A serine at the start of a helix, the one that carries the phosphopantetheine arm in acyl carrier proteins, marks the site studied here. The target is an acyl carrier protein from Paenibacillus, and the binder is a nanobody of 118 residues. Both the structures and the verdicts on whether a replacement raises, lowers or preserves binding were computed, not measured. Whether any of these designs really binds is unknown.

Target sequence: MITKVDGLKNFIASICQEKMNIAIPEVIDTEGAVETVFQLDSISMFELIVNLEDKYDTKVPDDDIERIGRMNLHELCNYFEERTVAHG

Starting binder sequence: QVQLQESGGGLVQAGGSLRLSCAASAAISGIELYGWYRQAPGKERAAAAAASGGGRTYAADSVKGRFTISRDNAKNTVYLQMNSLKPEDTAVYYCAARWDSDTGILYWGQGTQVTVSS

Co-folded model of the target and the binder:
């Protein structure tokens, strides 16, 4: 069974590998901060956010950009799911 | 291979402004990500500002509202406008960019010194 968190984890891993050429950790800690788990600096984290904005068709407020990297995968998943535009 | 060359650094008094330029040896219309890192004496390199190819911009909290990243495709040049400069902005500033054709390759400039005196 693929959870929403597993789907997000796989998406982030693919962006890191395919766009940034960043090695994925052998064990992905779903409780650790995303920027730490994937070893992203602030510009790489910004690039990931741009890809997440595109995936979820939403815009992250500028004041949230640095905070998002400190979220774990569960928090990040909830953050974007809550911001996804619901159709009427 | 792409080469990036920074210019526009120098000595400026606190409260002053500088504009850094980063000239690229290739067309920048294909840039996927570009930005400016800075490294102060004795500190690790840190991001100051960045932009995506699609025009999304980022500035670190420490420079937000003071630094603005931009580009001019006709001149193959990326800019960093730095206003209201503070002594803590003193650093070597590095331009960095990645083209969509060169997945995973981040090109770096040689750096330009910015010194802000009180």

Numbers run sequentially along each chain, not by an antibody scheme. The serine is Ser42 of the target. Beyond it, the helical stretch to Asp54 offers apolar Ile43, Phe46 and Val50 among acidic Glu47, Glu53 and Asp54. Nearby lie Lys19, the loop at Lys59 and Val60, and a further helix with Asp62, Ile65 and Glu66.

In the starting model, binder Leu33 (CDR1) and Ala50 and Tyr58 (CDR2) covered the apolar residues. Binder Arg56 (CDR2) formed salt bridges with Glu53 and Asp62, and Arg98 (CDR3) formed one with Glu47. Binder Glu32 (CDR1) sat close to Glu47, like charge facing like. This design was the first template, and each step altered the best design so far.

## Step 1: E32Y + R56L + G104Y

Three replacements, E32Y in CDR1, R56L in CDR2 and G104Y in CDR3, were made together and are predicted to diminish binding. Tyr32 left the repulsion at Glu47 for Val50, Asn51 and Asp54, hydrogen bonding to the last two. Tyr104 lay against Glu18 and Lys19, where Gly104 had shared a backbone hydrogen bond with Lys19. Leu56 touched Phe46, Asp62 and Ile65 but gave up both salt bridges of Arg56, a loss that may have outweighed the gains. The template stayed as it was.

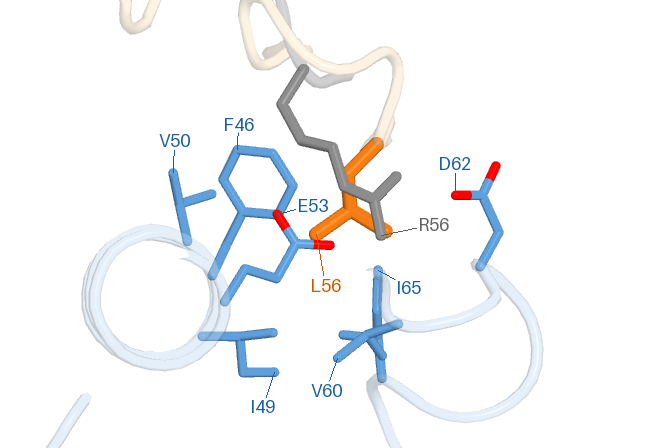
Close-up of R56L near target Phe46, Glu53, Asp62 and Ile65, with the old side chain gray, the new one orange and the target's residues blue. The close-ups each come from a single predicted structure, whose polar contacts are dashed; the text goes by what most predictions agree on, which may be fewer bonds.

## Step 2: R56L

R56L alone, in CDR2, is computed to be unfavorable. Arg56 had bridged Glu53 and Asp62 and hydrogen bonded to the backbone of Val60. Leu56 kept only apolar contact with Phe46 and Ile65 and a touch on Asp62. With nothing else changed, the lost charge pairing is the likeliest reason, at least in this template, which was retained.

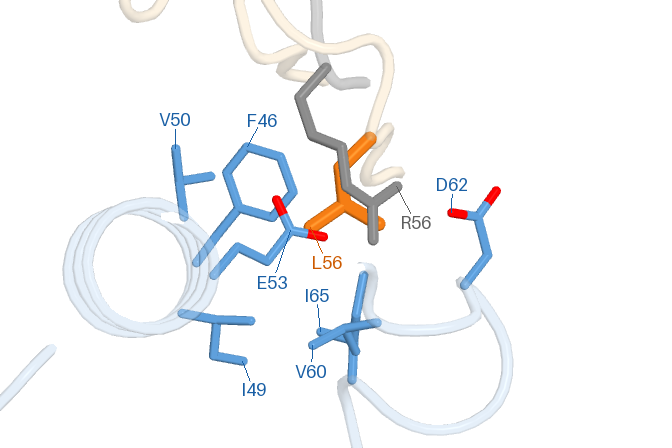
Close-up of R56L, with target residues Phe46, Val50, Glu53, Val60 and Asp62 among those drawn.

## Step 3: G35Y

G35Y, in CDR1, is predicted to boost binding. Gly35 had hardly met the target. Tyr35 lay against Ile43 and Glu47 and hydrogen bonded to Glu47. The binder also shifted in the model: Glu32 moved away from Glu47 into a salt bridge with Lys19, and Leu33 exchanged Ile43 and Glu47 for Val50. A large aromatic side chain with a hydroxyl plausibly suits this spot, where an apolar residue adjoins an acid. The design with Tyr35 became the new template.

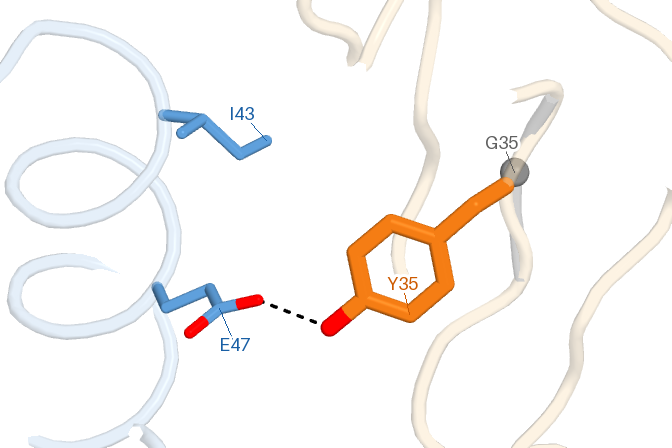
Close-up of G35Y at target Ile43 and Glu47, with the old binder laid onto the new pose.

## Step 4: G104Y

G104Y, in CDR3, is predicted to be tolerated, leaving affinity about the same. Gly104 had no steady contact in this template, while Tyr104 reached Glu18, touching it and forming a hydrogen bond. One polar contact at the edge of the site may simply add little. The template was unchanged.

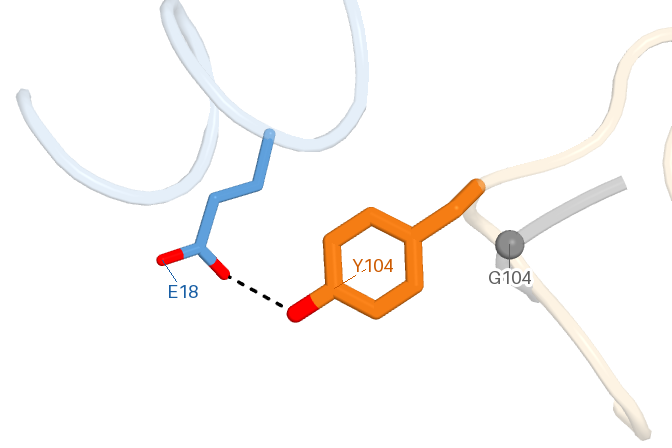
Close-up of G104Y beside target Glu18.

## Step 5: Y35H + A50R + A51G

Y35H in CDR1, with A50R and A51G in CDR2, is expected to reduce affinity greatly. His35 kept Ile43 but lost Glu47, including the hydrogen bond. Arg50 gained contact with Ser42 and Ile43 beyond Ala50's hold on Phe46, and position 51 hardly touched the target either way. The binder shifted, and Glu32 again faced Glu47. A long charged side chain may fit poorly at position 50, but the trio cannot be separated. The template was kept.

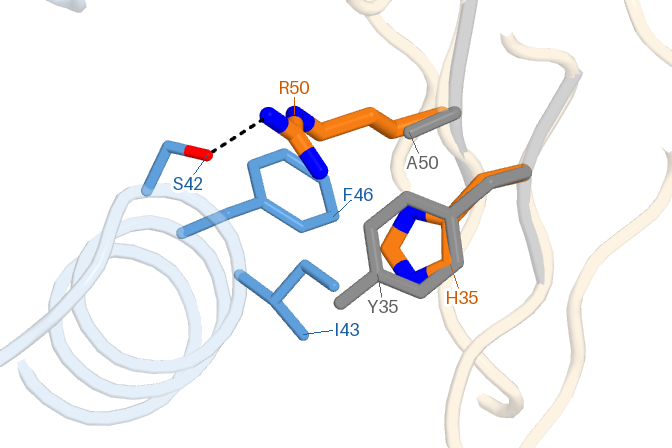
Close-up of A50R and Y35H around target Ser42, Ile43 and Phe46, with the old binder laid onto the new pose.

## Step 6: Y35G + S52R + G104F

Y35G (CDR1), S52R (CDR2) and G104F (CDR3) together are predicted to be strongly damaging. Gly35 had no steady contact in place of Tyr35's grip on Ile43 and Glu47. Arg52 gave up Val50 for a salt bridge with Glu53 and contact with Ile65, while Phe104 met Glu53, Asp57 and Thr58. In the shifted pose Arg56 lost Phe46 and Ile49. Removing the Tyr35 side chain probably contributed, though no share can be assigned. The template held.

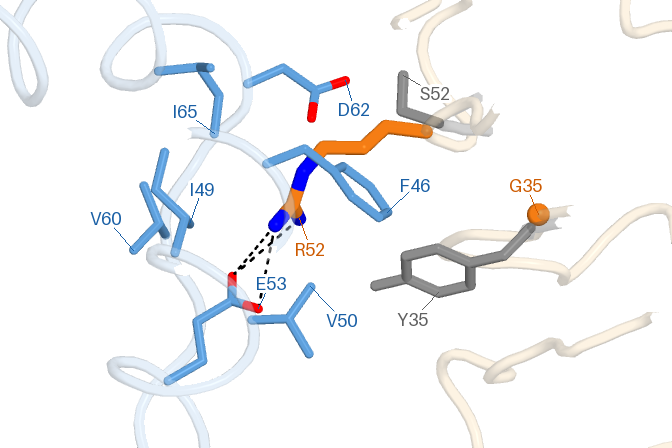
Close-up of S52R and Y35G, with target residues Phe46, Val50, Glu53 and Ile65 among those drawn, and the old binder laid onto the new pose.

## Step 7: A50K + S52N + Y58Q

Three CDR2 replacements, A50K, S52N and Y58Q, are computed to be highly unfavorable as a set. In the template, Ala50 met Phe46, Ser52 met Val50, and Tyr58 covered Ser42, Ile43 and Phe46 with a hydrogen bond to Ser42. The variant could not be placed reliably on the target, so its contacts cannot be read. Exchanging aromatic Tyr58 for polar glutamine may have weakened the apolar center. The template did not change.

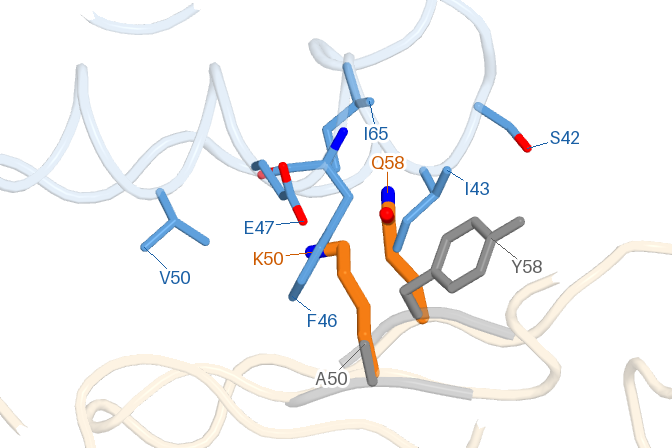
Close-up of Y58Q and A50K near target Ser42, Ile43 and Phe46, with the variant laid onto the earlier design's pose.

## Step 8: L33A + T57E + R98G

L33A (CDR1), T57E (CDR2) and R98G (CDR3) are predicted to diminish binding severely. Leu33 had covered Phe46 and Val50, and Ala33 reached neither. Arg98 had hydrogen bonded to the backbone of Lys19, and Gly98 had no side chain to do so. Position 57 only grazed Phe46 before and after, and Glu32 lost its salt bridge with Lys19. The smaller apolar surface at position 33 is one plausible cause among several. The template remained in place.

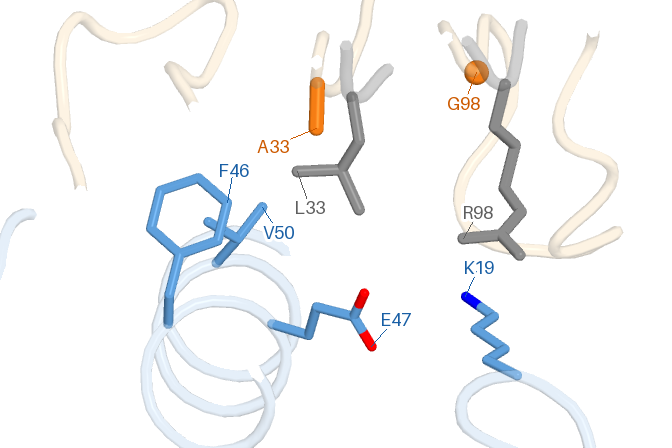
Close-up of L33A and R98G near target Lys19, Phe46, Glu47 and Val50.

## Step 9: Y35K + S52Y + R56L

Y35K in CDR1, with S52Y and R56L in CDR2, is expected to reduce affinity sharply. The template used Tyr35 at Ile43 and Glu47, Ser52 at Val50, and Arg56 at Phe46, Ile49, Glu53 and Asp62. No trustworthy placement emerged for the variant, so its contacts offer no explanation. The template was not replaced.

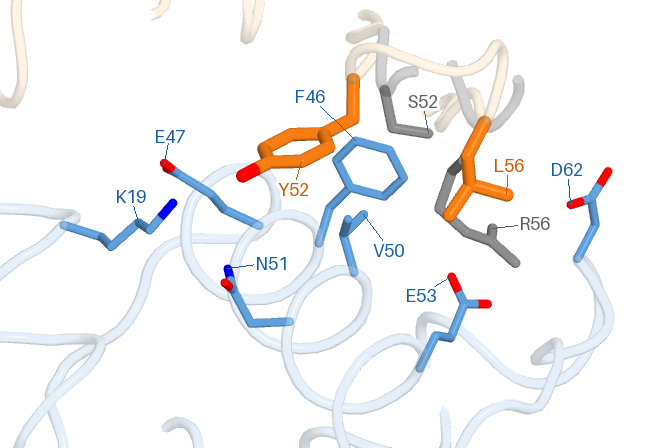
Close-up of R56L and S52Y, with target residues Phe46, Val50, Glu53 and Asp62 among those drawn.

## Step 10: S52R

S52R, in CDR2, is computed to be unfavorable on its own. Ser52 had touched Val50. Arg52 kept that contact and added salt bridges with Glu53 and Asp54. The contacts therefore do not explain the decline, and they show that added charge pairs need not improve a prediction. The template kept Ser52.

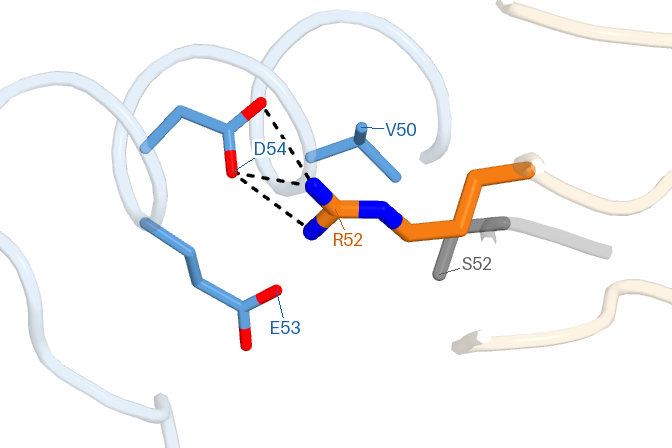
Close-up of S52R beside target Val50, Glu53 and Asp54.

## Step 11: R56E + Y58H + T103D

R56E and Y58H in CDR2, with T103D in CDR3, are predicted to be severely damaging together. Arg56 had bridged Glu53 and Asp62, Tyr58 had covered Ser42, Ile43 and Phe46, and Thr103 had rested on Lys19. The variant's position on the target was too uncertain to interpret. Glu56 would bring negative charge to an acidic area, a likely source of repulsion. The template survived intact.

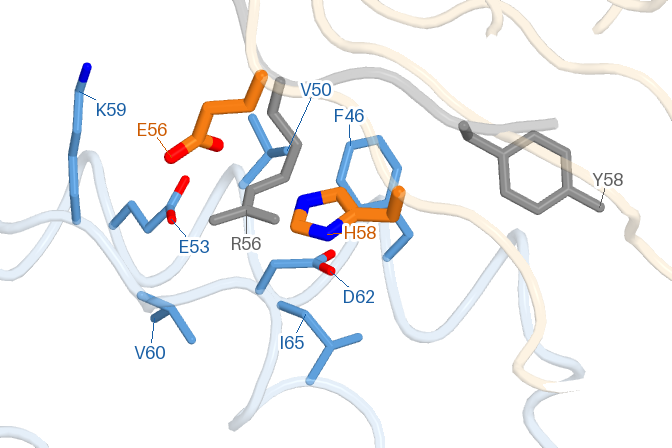
Close-up of R56E and Y58H, with target residues Phe46, Glu53, Asp62 and Ile65 among those drawn.

## Step 12: E32Y + Y35G + G104Y

E32Y and Y35G in CDR1, with G104Y in CDR3, are expected to reduce affinity. Tyr32 met Glu47 in place of Glu32's salt bridge with Lys19. Gly35 scarcely reached Ile43, and Tyr104 spread over Glu18, Lys19 and Asn21. The binder shifted, and Leu33 traded Val50 for Glu47. The new CDR3 contacts may not have made up for the missing Tyr35 side chain. The template carried on.

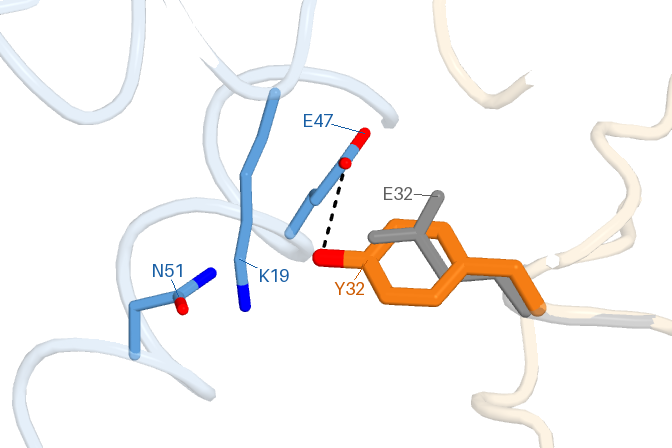
Close-up of E32Y near target Lys19, Glu47 and Asn51, with the old binder laid onto the new pose.

## Step 13: Y35N + R56E + Y58L

Y35N in CDR1, with R56E and Y58L in CDR2, is predicted to diminish binding drastically. All three template side chains had been busy: Tyr35 at Ile43 and Glu47, Arg56 at Glu53 and Asp62, Tyr58 at Ser42, Ile43 and Phe46. The model gave no dependable arrangement for their successors. As in step 11, acidic Glu56 near target acids is a plausible liability. The template was left alone.

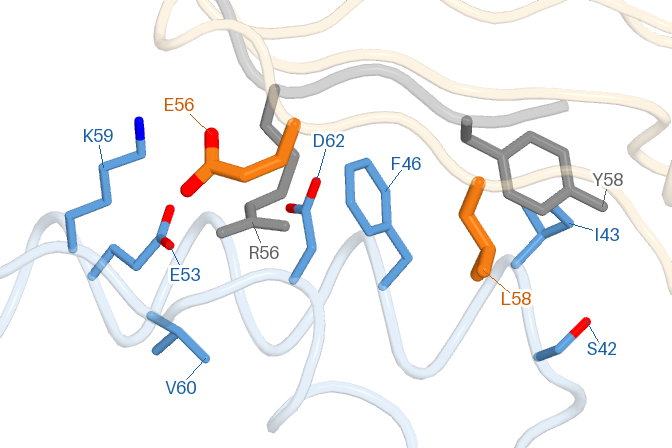
Close-up of R56E and Y58L, with target residues Ser42, Phe46, Glu53 and Asp62 among those drawn.

## Step 14: E32T + A51K + T57L

E32T in CDR1, with A51K and T57L in CDR2, is computed to be unfavorable. Thr32 found no steady partner where Glu32 had paired with Lys19. Positions 51 and 57 only skimmed Phe46 before and after. The lost salt bridge is the clearest change and may account for part of the result. The template was retained.

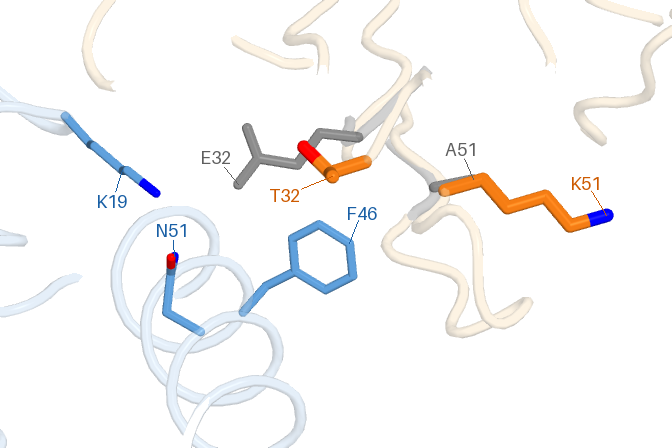
Close-up of E32T and A51K near target Lys19, Phe46 and Asn51.

## Step 15: L33K + G53S + R56I

L33K in CDR1, with G53S and R56I in CDR2, is predicted to be very damaging. Leu33 had covered Phe46 and Val50, Gly53 had touched nothing steadily, and Arg56 had held Glu53 and Asp62. The variant's pose was again too unsure to read. Placing a charged lysine where leucine met apolar residues may have hurt. The template was unaffected.

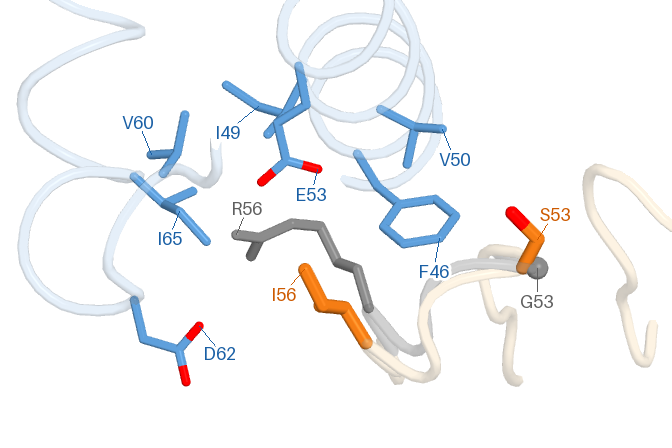
Close-up of R56I and G53S, with target residues Phe46, Val50, Glu53 and Asp62 among those drawn, and the variant laid onto the earlier design's pose.

## Step 16: E32Y + A51R + R56L

E32Y in CDR1, with A51R and R56L in CDR2, is predicted to be advantageous. Tyr32 exchanged the salt bridge with Lys19 for contact with Val50 and a hydrogen bond to Asn51. Leu56 gave up Arg56's salt bridges but touched Phe46, Ile49, Glu53, Val60, Asp62 and Ile65. Arg51 still only brushed Phe46. Nearby, Thr57 formed hydrogen bonds to Asp62, and Lys64 a salt bridge with Glu66. The broader apolar contact of Leu56 may have offset its lost charge here, unlike in step 2, but the trio shares the credit. All three entered the template.

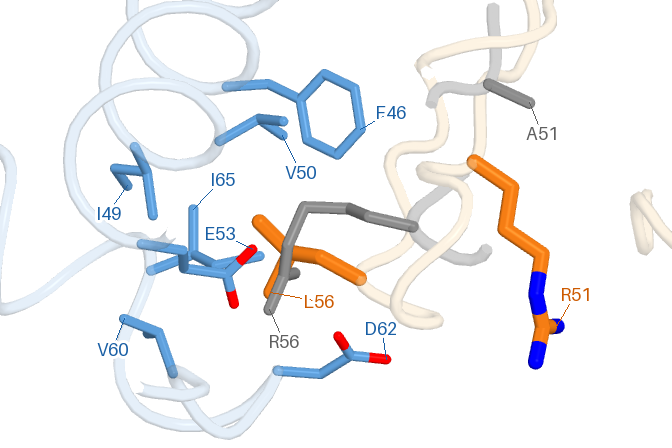
Close-up of R56L and A51R, with target residues Phe46, Ile49, Val60, Asp62 and Ile65 among those drawn.

## Step 17: Y35G + L56R + I105T

Y35G (CDR1), L56R (CDR2) and I105T (CDR3) are expected to reduce affinity greatly. Arg56 regained the salt bridges with Glu53 and Asp62 but kept only Phe46 from Leu56's apolar contacts. Gly35 lost Ile43 and Glu47, and position 105 had no steady contact either way. The binder shifted, moving Tyr32 and Leu33 from Val50 to Glu47. Less apolar contact overall fits the decline, without singling out one replacement. The template stood.

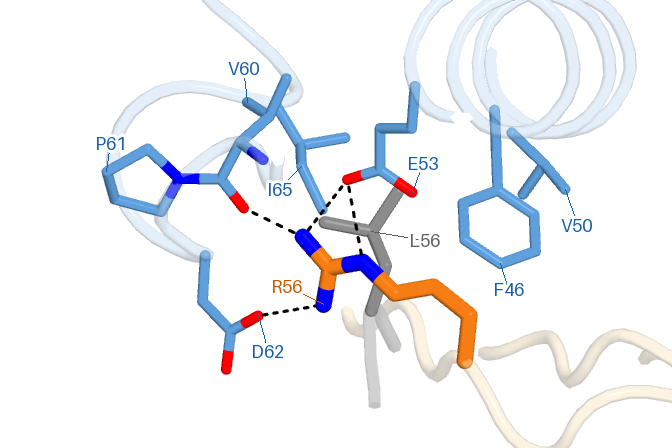
Close-up of L56R, with target residues Phe46, Glu53, Val60, Asp62 and Ile65 among those drawn.

## Step 18: Y32F + L33I + G104Y

Y32F and L33I in CDR1, with G104Y in CDR3, are predicted to enhance affinity. Phe32 gave up the hydrogen bond to Asn51 but touched Val50, Asn51 and Asp54. Ile33 kept Leu33's contacts with Phe46 and Val50. Tyr104 reached Lys19 and hydrogen bonded to Glu47 and Asn51, where Gly104 had no steady contact. Arg98 also gained a salt bridge with Glu47, and Ser101 a hydrogen bond to Asp54. The added CDR3 contacts may help explain the gain, though the three were not tested apart. All three were carried forward.

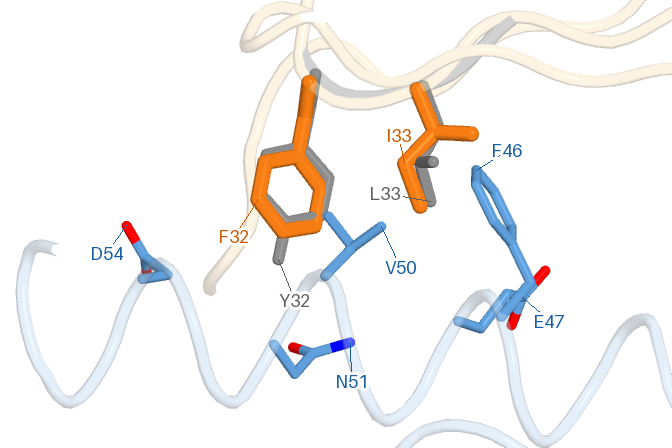
Close-up of Y32F and L33I near target Phe46, Glu47, Val50, Asn51 and Asp54.

## The final design

The design from step 18 was the overall best. It is predicted to bind far better than the start, through an interface modelled with confidence. It carries E32F, L33I, G35Y, A51R, R56L and G104Y.

Final binder sequence: QVQLQESGGGLVQAGGSLRLSCAASAAISGIFIYYWYRQAPGKERAAAAARSGGGLTYAADSVKGRFTISRDNAKNTVYLQMNSLKPEDTAVYYCAARWDSDTYILYWGQGTQVTVSS

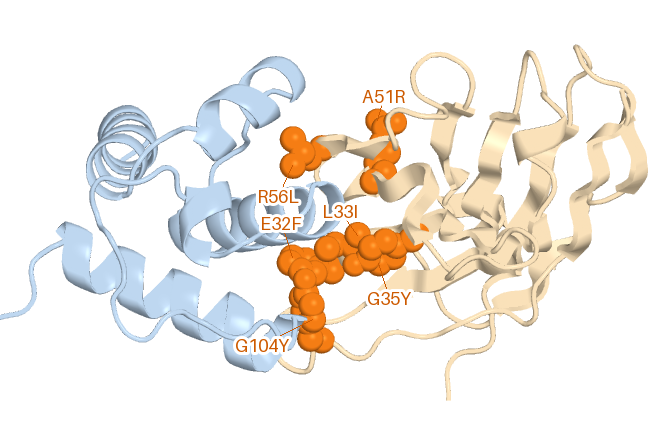
The whole final complex, with the target pale blue, the binder pale orange and the side chains that differ from the start shown as orange spheres.

## What this target wants from a binder

The predictions favor an apolar and aromatic center with polar groups around it. Position 35 has the clearest case: tyrosine, tested alone, helped at Ile43 and Glu47, and every design that lost it fared worse, though always alongside other replacements. Position 33 appears to want a leucine or isoleucine against Phe46 and Val50; alanine and lysine appeared only in losing sets. Tyr58 is best kept over Ser42, Ile43 and Phe46, with the same caution.

Small residues suit positions 50 and 52. Arginine at 52 was unfavorable alone despite new salt bridges, whereas the evidence against arginine or lysine at 50 comes from sets.

Position 56 depends on its surroundings. Leucine was unfavorable alone in the starting design, yet belonged to a favorable set once Tyr35 was present. Glutamate there, near Glu53 and Asp62, is best avoided, although it was never tested alone. At position 32, an aromatic side chain near Val50 and Asn51 featured in both winning and losing sets, so its value is also conditional.

In CDR3, Tyr104 was neutral alone and part of the final favorable set. Arg98 is worth keeping for its salt bridge with Glu47. The broader lesson is to secure the apolar center first, match the acidic rim without crowding it, and retest a replacement when its neighbors change.